The binder covers a surface made of a helix face, neighbouring strands and a glycine-containing loop, where nonpolar side chains lie among charged ones. This surface belongs to the SUKH-3 immunity protein of a toxin-antitoxin system from Pseudonocardiaceae, and the binder is a 119-residue nanobody. All structures and outcomes here are computed, and none is measured.

Target sequence: MSTEAIALDRLAVLREAGWQFLPVIDEGGELTELRGVRAWPTGHADALLVRDATDAAGLRCDANGGVVWQREGGLPEVIDGLLTLPPPDAPGAPRLVRGRAPNGLWVP

Starting nanobody: EVQLVESGGGLVQPGGSLRLSCAASGFRSILIYLSWVRQAPGKGLEWVATIMVPLLKTDYVDSVKGRFTISRDNAKKSLYLQMNSLRAEDTAVYYCAKSGLERGPYVSRGQGTLVTVSS

Here is the predicted structure of the unmutated complex.
């Protein structure tokens, strides 16, 4: 399976896990990125930014916008990381704030 | 390099079905739209259906809703158009196309495959 096919398969897995997605289109009308989000009852949000099969980033932020987990790299690696995160209120979930969420690109 | 090759056209009676295929590969990004467009004899291009490849979300021109289904097999790099309940007005050369927007402009397309719906 090609690198592109693996990346698209991982996106399908994430969609089936209940993530919502927003395509981003530039001023010239070109589809330039895909943003995904999954919200939790605790006020946490998980976010995904996709620019290409090999250029993606994911994070989890708490209700105050603090980043408690992040990963950058290829889309399959980033999605696999997001899928293995425990629910925010579960044992073992990352809780230490390591930074602030980027401006509105990551969280609505 | 982008490659778009349509196949599966032919002569079919009204009410019949036909499945078009497109070998669609060579794109630089997974963030693309793929479309079927058609051109009836003596007419301009008409948008038929689009699929957004990363999400597999689809949209259709009203005249084919409920009759046509666009789909994509990313592993096989194939785009399909299942056409059911065909009508004479569906007679056209059908093209698969890559576009920057959901409905164009079409920056790449194949040579087309002819569908004739006639008694």
């Amino acid at each position: 399976m090609s690198t592109e096919a693996i990346a698209l398969d991982r996106l399908a897995v994430l969609r089936e896990a209940g993530w919502q997605f927003l395509p981003v289109i530039d001023e010239g009308g070109e589809l330039t990125e895909l943003r995904g989000v999954r919200a939790w009852p605790t006020g946490h949000a998980d976010a995904l930014l996709v620019r290409d099969a090999t250029d993606a980033a994911g994070l989890r932020c708490d209700a105050n916008g603090g980043v408690v987990w992040q990963r950058e790299g290829g889309l399959p690696e980033v999605i696999d990381g997001l899928l293995t995160l425990p629910p925010p209120d579960a044992p073992g979930a990352p809780r230490l704030v390591r930074g602030r969420a980027p401006n509105g690109l990551w969280v609505p | 390099e982008v490659q778009l090759v349509e196949s599966g056209g032919g002569l079919v009676q009204p009410g019949g079905s036909l499945r078009l295929s497109c070998a669609a590969s060579g794109f630089r990004s997974i963030l693309i739209y793929l479309s079927w467009v058609r051109q009836a004899p003596g007419k301009g291009l008409e948008w038929v259906a689009t699929i957004m490849v990363p999400l597999l979300k689809t949209d259709y021109v009203d005249s084919v809703k409920g009759r046509f289904t666009i789909s994509r097999d990313n592993a096989k790099k194939s785009l399909y158009l299942q056409m059911n309940s065909l009508r004479a007005e569906d007679t056209a050369v059908y093209y698969c196309a890559k576009s920057g927007l959901e409905r164009g402009p079409y920056v790449s397309r194949g040579q087309g495959t002819l569908v004739t719906v006639s008694s």

Numbering runs sequentially along each chain and follows no antibody scheme. Each round alters the template, meaning the best design so far, and is judged against it.

Round 1 makes the change Leu55Tyr in CDR2, where the leucine rests against target Arg15, Phe21 and Leu34. Following this change, the complex shows severely impaired predicted binding. The variant cannot be placed reliably on the target, so its contacts are unknown. A tyrosine ring may be too long and rigid for the space that leucine fills.

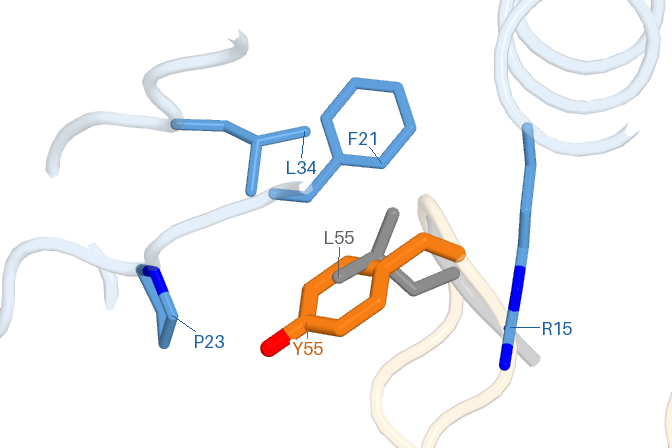
Leu55Tyr beside target Arg15, Phe21, Pro23 and Leu34, with the old side chain gray, the new one orange and target residues blue. Dashes in these pictures mark polar contacts in a single prediction; some don't hold up in repeat predictions, and the text doesn't count them.

Round 2 tests Ser29His + Pro54Leu. Ser29 in CDR1 grazes target Asp52, and the backbone of Pro54 in CDR2 hydrogen-bonds to target Arg15. The variant is predicted to associate far less readily than the template, and no dependable bound arrangement emerges. Removing proline could loosen the CDR2 backbone that meets Arg15, but the histidine may also contribute.

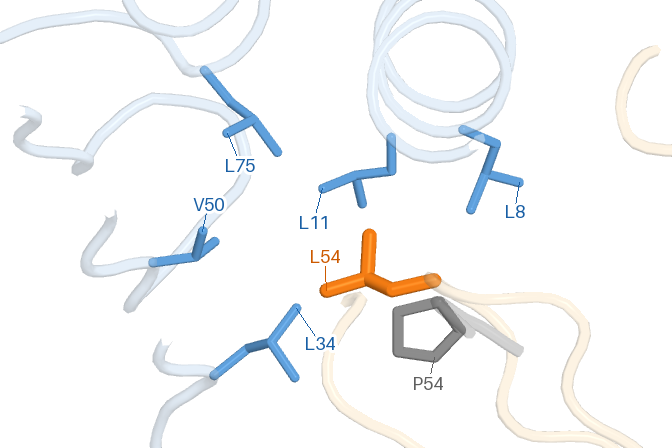
Pro54Leu with target Leu8, Leu11, Leu34, Val50 and Leu75.

Round 3 introduces Ile30Trp in CDR1, where isoleucine contacts Glu4 and Leu8 of the target helix and the target loop residue Ala53. Under this change, modelled binding is much worse. The nanobody's position becomes uncertain, plausibly because the large indole does not fit between helix and loop.

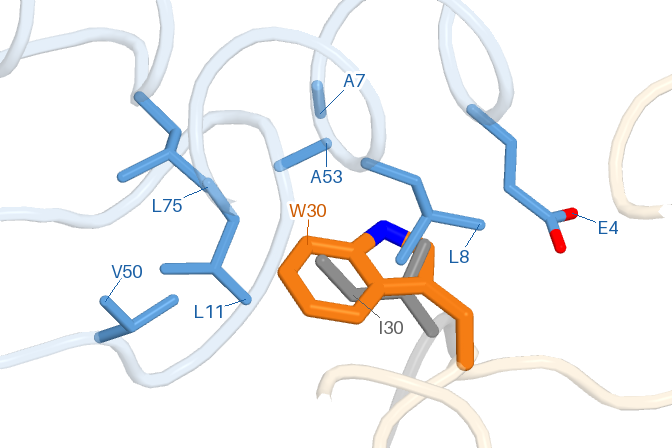
Ile30Trp among target Glu4, Ala7, Leu8, Leu11 and Ala53.

Round 4 makes Leu55Asp, again replacing the leucine that meets target Arg15, Phe21 and Leu34. In the prediction, this binder underperforms the template by a wide margin and has no well-defined placement. Although aspartate could in principle pair with Arg15, it offers little to the two nonpolar residues. Taken with the tyrosine result, this suggests a preference for a moderately sized hydrophobic side chain.

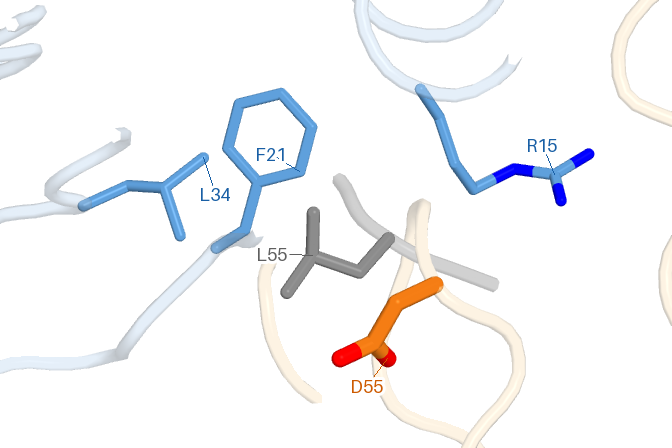
Leu55Asp with target Arg15, Phe21 and Leu34.

Round 5 tests Leu31Ile in CDR1. The binder's leucine lies against target Leu31, Thr32, Glu33 and Arg51. Following the change, computed binding is impaired. Isoleucine keeps the other contacts but loses Arg51, and a new backbone hydrogen bond between binder Gly100 and target Leu31 does not make up the difference. Branching closer to the backbone probably gives a poorer fit across the target strands.

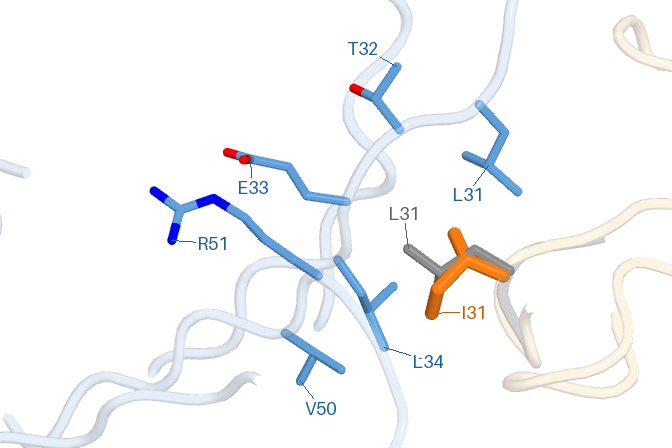
Binder Leu31Ile with target Leu31, Thr32, Glu33 and Arg51.

Round 6 makes Leu101Asn in CDR3, where leucine touches Gly29 of the target loop. The variant is expected to associate more readily than the template, and Asn101 is carried forward. Asparagine also lies against Gly29, so the contacts alone do not explain the gain. A small polar amide may suit the exposed backbone of this loop better than a hydrocarbon does.

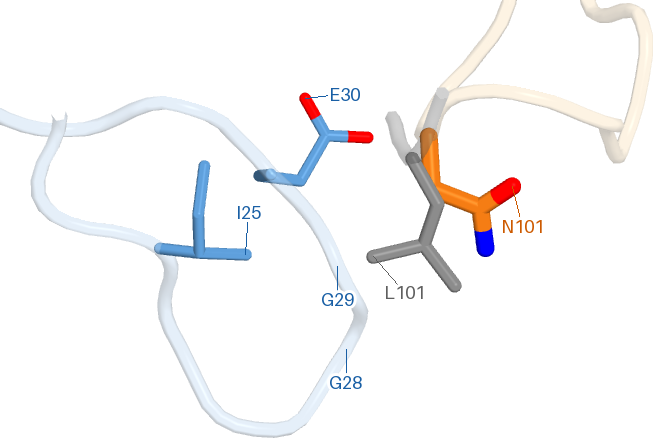
Leu101Asn near target Ile25, Gly28, Gly29 and Glu30.

Round 7 combines Pro54Leu + Gly100Leu. In the current template, Pro54 touches target Leu31 as well as bonding to Arg15, while Gly100 in CDR3 only brushes target Gly29 and Glu30. Under the pair, predicted binding is far worse, and no trustworthy complex is obtained. Proline and glycine both have unusual backbone preferences, so either replacement could distort its loop.

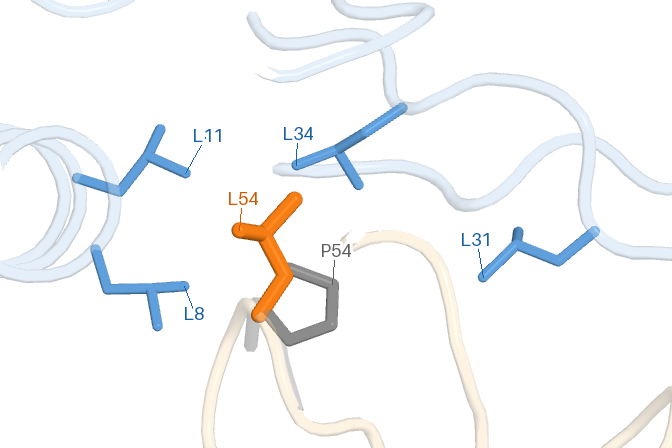
Pro54Leu with target Leu8, Leu11, Leu31 and Leu34.

Round 8 tests Pro54Trp + Gly100His, replacing the same proline next to target Arg15 and Leu31 and the same glycine near target Gly29 and Glu30. As modelled, the binder falls far short of the template, with a position too uncertain to assign contacts. Every variant lacking Pro54 has fared badly, which is consistent with a role in shaping CDR2, although each also carries a second change.

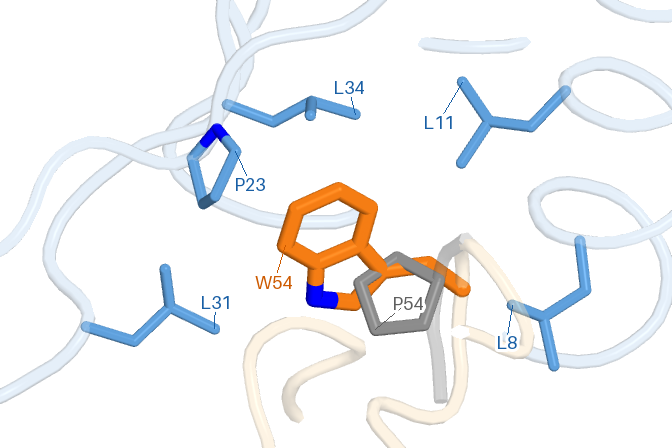
Pro54Trp with target Leu8, Leu11, Pro23, Leu31 and Leu34.

Round 9 introduces Ile30Asp + Gly100Arg. Ile30 sits against target Glu4, Leu8 and Ala53, and Gly100 has only marginal contact with target Gly29 and Glu30. Following these changes, the complex shows greatly impaired predicted binding and lacks a reliable geometry. Aspartate would remove nonpolar contact with Leu8 and bring a negative charge near Glu4, but this round alone cannot separate its effect from that of the arginine.

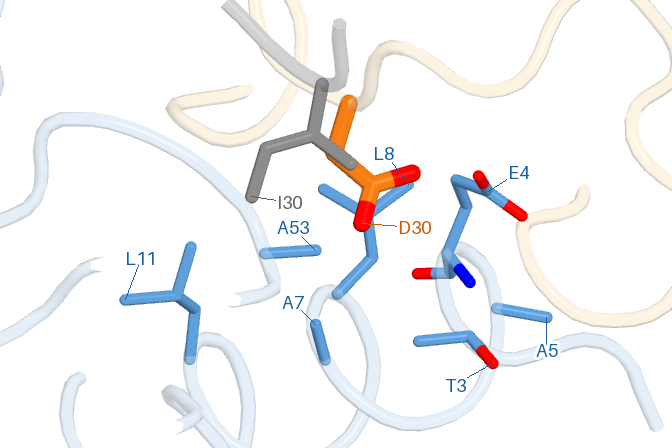
Ile30Asp, with the variant laid onto the template's pose, near target Glu4, Ala7, Leu8 and Ala53.

Round 10 makes the single change Ile30Met at the same site between target Glu4, Leu8 and Ala53. This variant is computed to associate less readily than the template. Methionine retains those partners and also reaches target Leu75. Elsewhere, binder Leu55 gains contact with target Arg15, while Pro54 loses target Leu31. The longer reach brings no net benefit, perhaps because a flexible chain is costlier to hold in place than compact isoleucine.

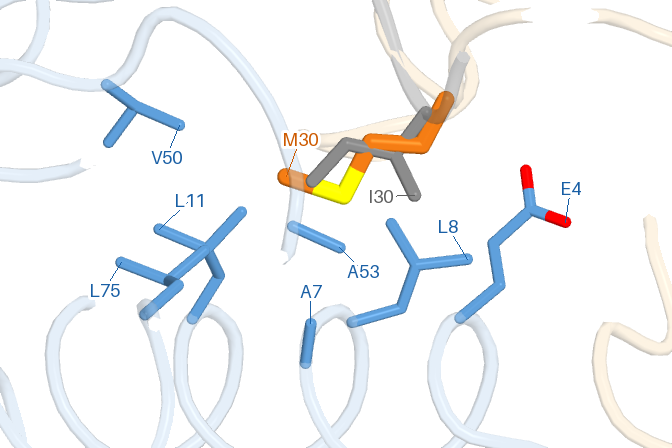
Ile30Met with target Glu4, Leu8, Ala53 and Leu75.

Round 11 tests Gly100Arg alone, at the glycine that skims target Gly29 and Glu30. Under this change, predicted binding is better, and Arg100 joins Asn101 in the template. The arginine lies along target Glu30, and its backbone hydrogen-bonds to that of target Leu31. Binder Leu55 also gains contact with target Pro23, and Asn101 with Glu30. A long, positive side chain probably complements the acidic Glu30. Because arginine helps by itself, the loss in round 9 most likely stems from Asp30.

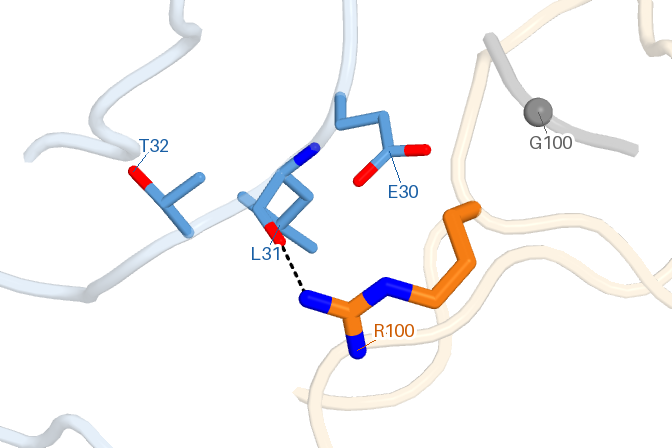
Gly100Arg with target Glu30, Leu31 and Thr32.

Round 12 makes Arg103Tyr at a CDR3 position that has no persistent contact with the target. The resulting binder is predicted to underperform the template. Tyrosine finds no lasting partner either, so direct contacts do not account for the loss. An effect on CDR3 shape, or the removal of a positive charge near an acidic surface, is possible.

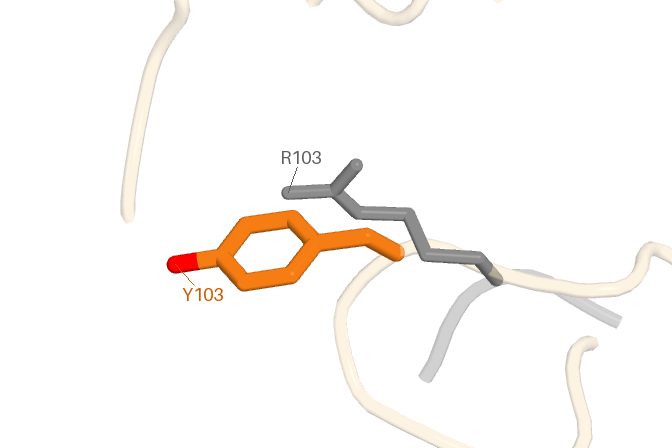
Arg103Tyr, with no target residue close enough to be drawn.

Round 13 tests Ser29His + Asn101Asp. Ser29 lightly touches target Asp52, while Asn101 now hydrogen-bonds to the backbone of target Gly28 and Gly29 and rests against Gly29 and Glu30. Following the pair, modelled binding is sharply impaired, and the bound orientation is unresolved. An aspartate side chain cannot donate hydrogen bonds as asparagine does and may repel Glu30. However, His29 was also present in the heavy loss of round 2, so neither change can be singled out.

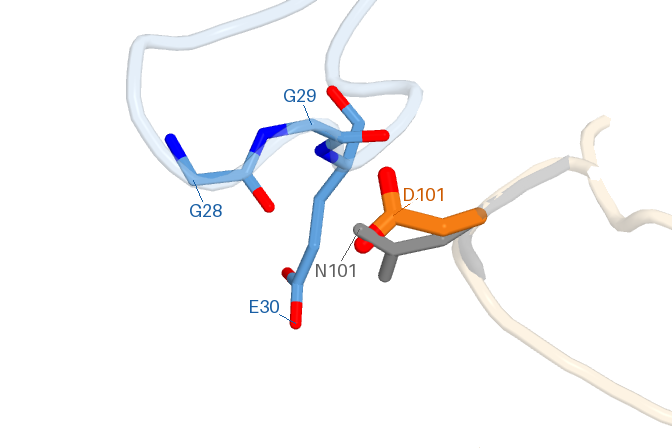
Asn101Asp, with the variant laid onto the template's pose, beside target Gly28, Gly29 and Glu30.

Round 14 combines Lys57Thr + Val107Asp, in CDR2 and CDR3 respectively. Neither original residue contacts the target consistently. The variant is predicted to associate more readily than the template, and both changes are kept. The new residues also form no stable contacts, so the interface offers no explanation, and the gain belongs to the pair.

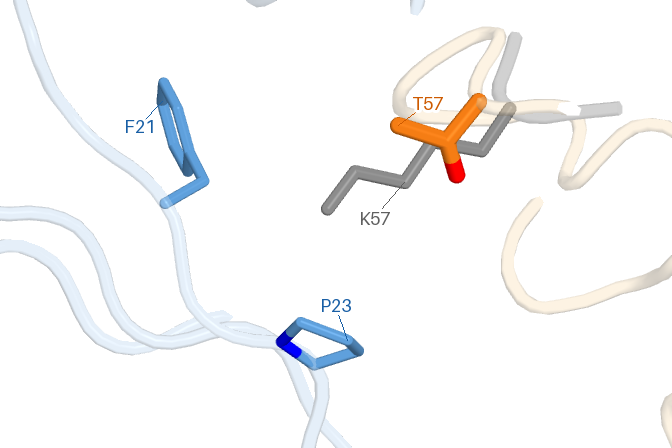
Lys57Thr with target Phe21 and Pro23.

Round 15 makes Val53Leu in CDR2, where valine leans on Leu8 of the target helix. Under this change, computed binding is essentially unaffected, and the template keeps valine. Leucine meets the same Leu8 and gains no other partner, which suggests that there is room for an extra carbon but little use for it.

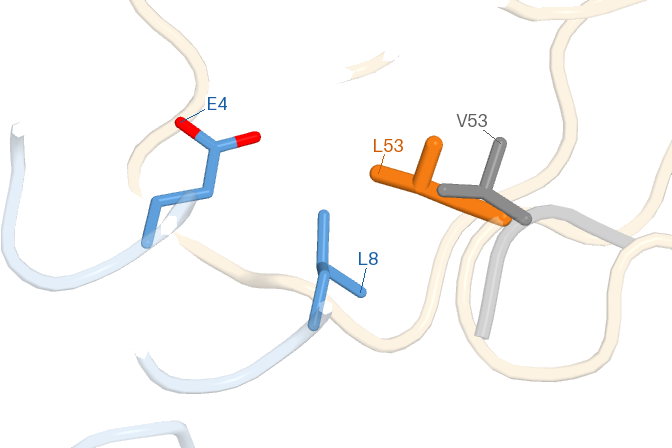
Val53Leu with target Glu4 and Leu8.

Round 16 tests Leu31Tyr. In this template the binder's leucine contacts target Leu31, Thr32, Glu33, Leu34 and Arg51. In the prediction, the binder greatly underperforms the template. Tyrosine nevertheless keeps all those partners, adds target Val50, and hydrogen-bonds to the backbone of Leu34 and Val50. Binder Pro54 gains contact with target Leu31, while Ile30 loses target Ala53. The ring may displace the neighbouring Ile30 or strain CDR1, although the contacts do not explain so large a loss.

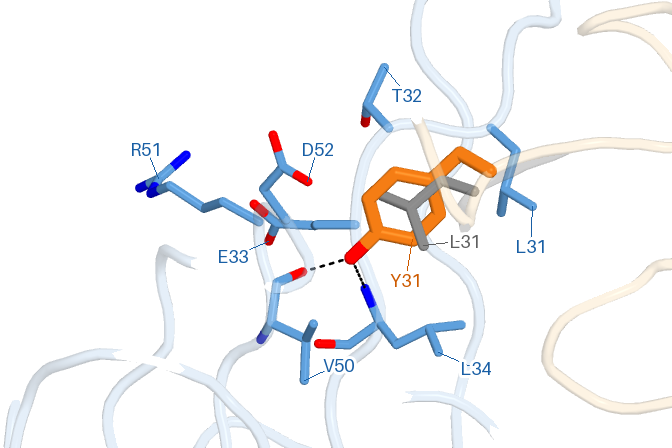
Binder Leu31Tyr with target Leu31, Thr32, Glu33, Leu34, Val50 and Arg51.

The best design in the series is the round 14 variant, which differs from the start by Lys57Thr + Gly100Arg + Leu101Asn + Val107Asp. It is predicted to bind far better than the starting nanobody, and its interface is modelled with confidence.

Final nanobody: EVQLVESGGGLVQPGGSLRLSCAASGFRSILIYLSWVRQAPGKGLEWVATIMVPLLTTDYVDSVKGRFTISRDNAKKSLYLQMNSLRAEDTAVYYCAKSRNERGPYDSRGQGTLVTVSS

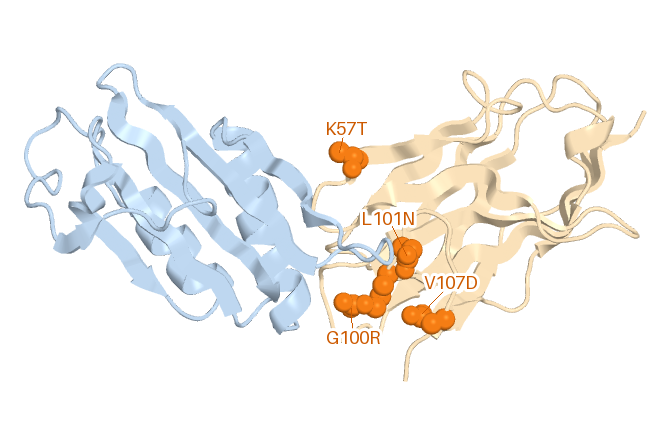
The whole final complex, with the target pale blue, the binder pale orange and the side chains that differ from the start as orange spheres.

Against this target, the predictions favor a hydrophobic centre built from moderately sized aliphatic side chains. Binder Ile30 fits against target Glu4, Leu8 and Ala53, binder Leu31 spans target Leu31 to Leu34 and Arg51, and binder Leu55 covers target Phe21 and Leu34. Pro54, whose backbone bonds to target Arg15, appears worth keeping, though it is never changed alone. Position 53 accepts valine or leucine against target Leu8. Binder Tyr33, Met52 and Asn74 add further packing, but their preferences are untested.

At the target loop from Gly28 to Leu31, the predictions favor polar partners in CDR3. In the final design, Arg100 forms a salt bridge with target Glu30 and a backbone hydrogen bond with target Leu31, and Asn101 bonds to the backbone of the target glycines. Outside the steady contacts, they favor retaining Arg103 and adopting Thr57 with Asp107. They argue against bulky aromatic rings at binder positions 30, 31 and 55, against aspartate at 55 and probably at 30, and less certainly against aspartate at 101 or histidine at 29. Even Met30 and Ile31 weaken predicted binding, so side-chain shape in the hydrophobic centre appears to matter more than added contact.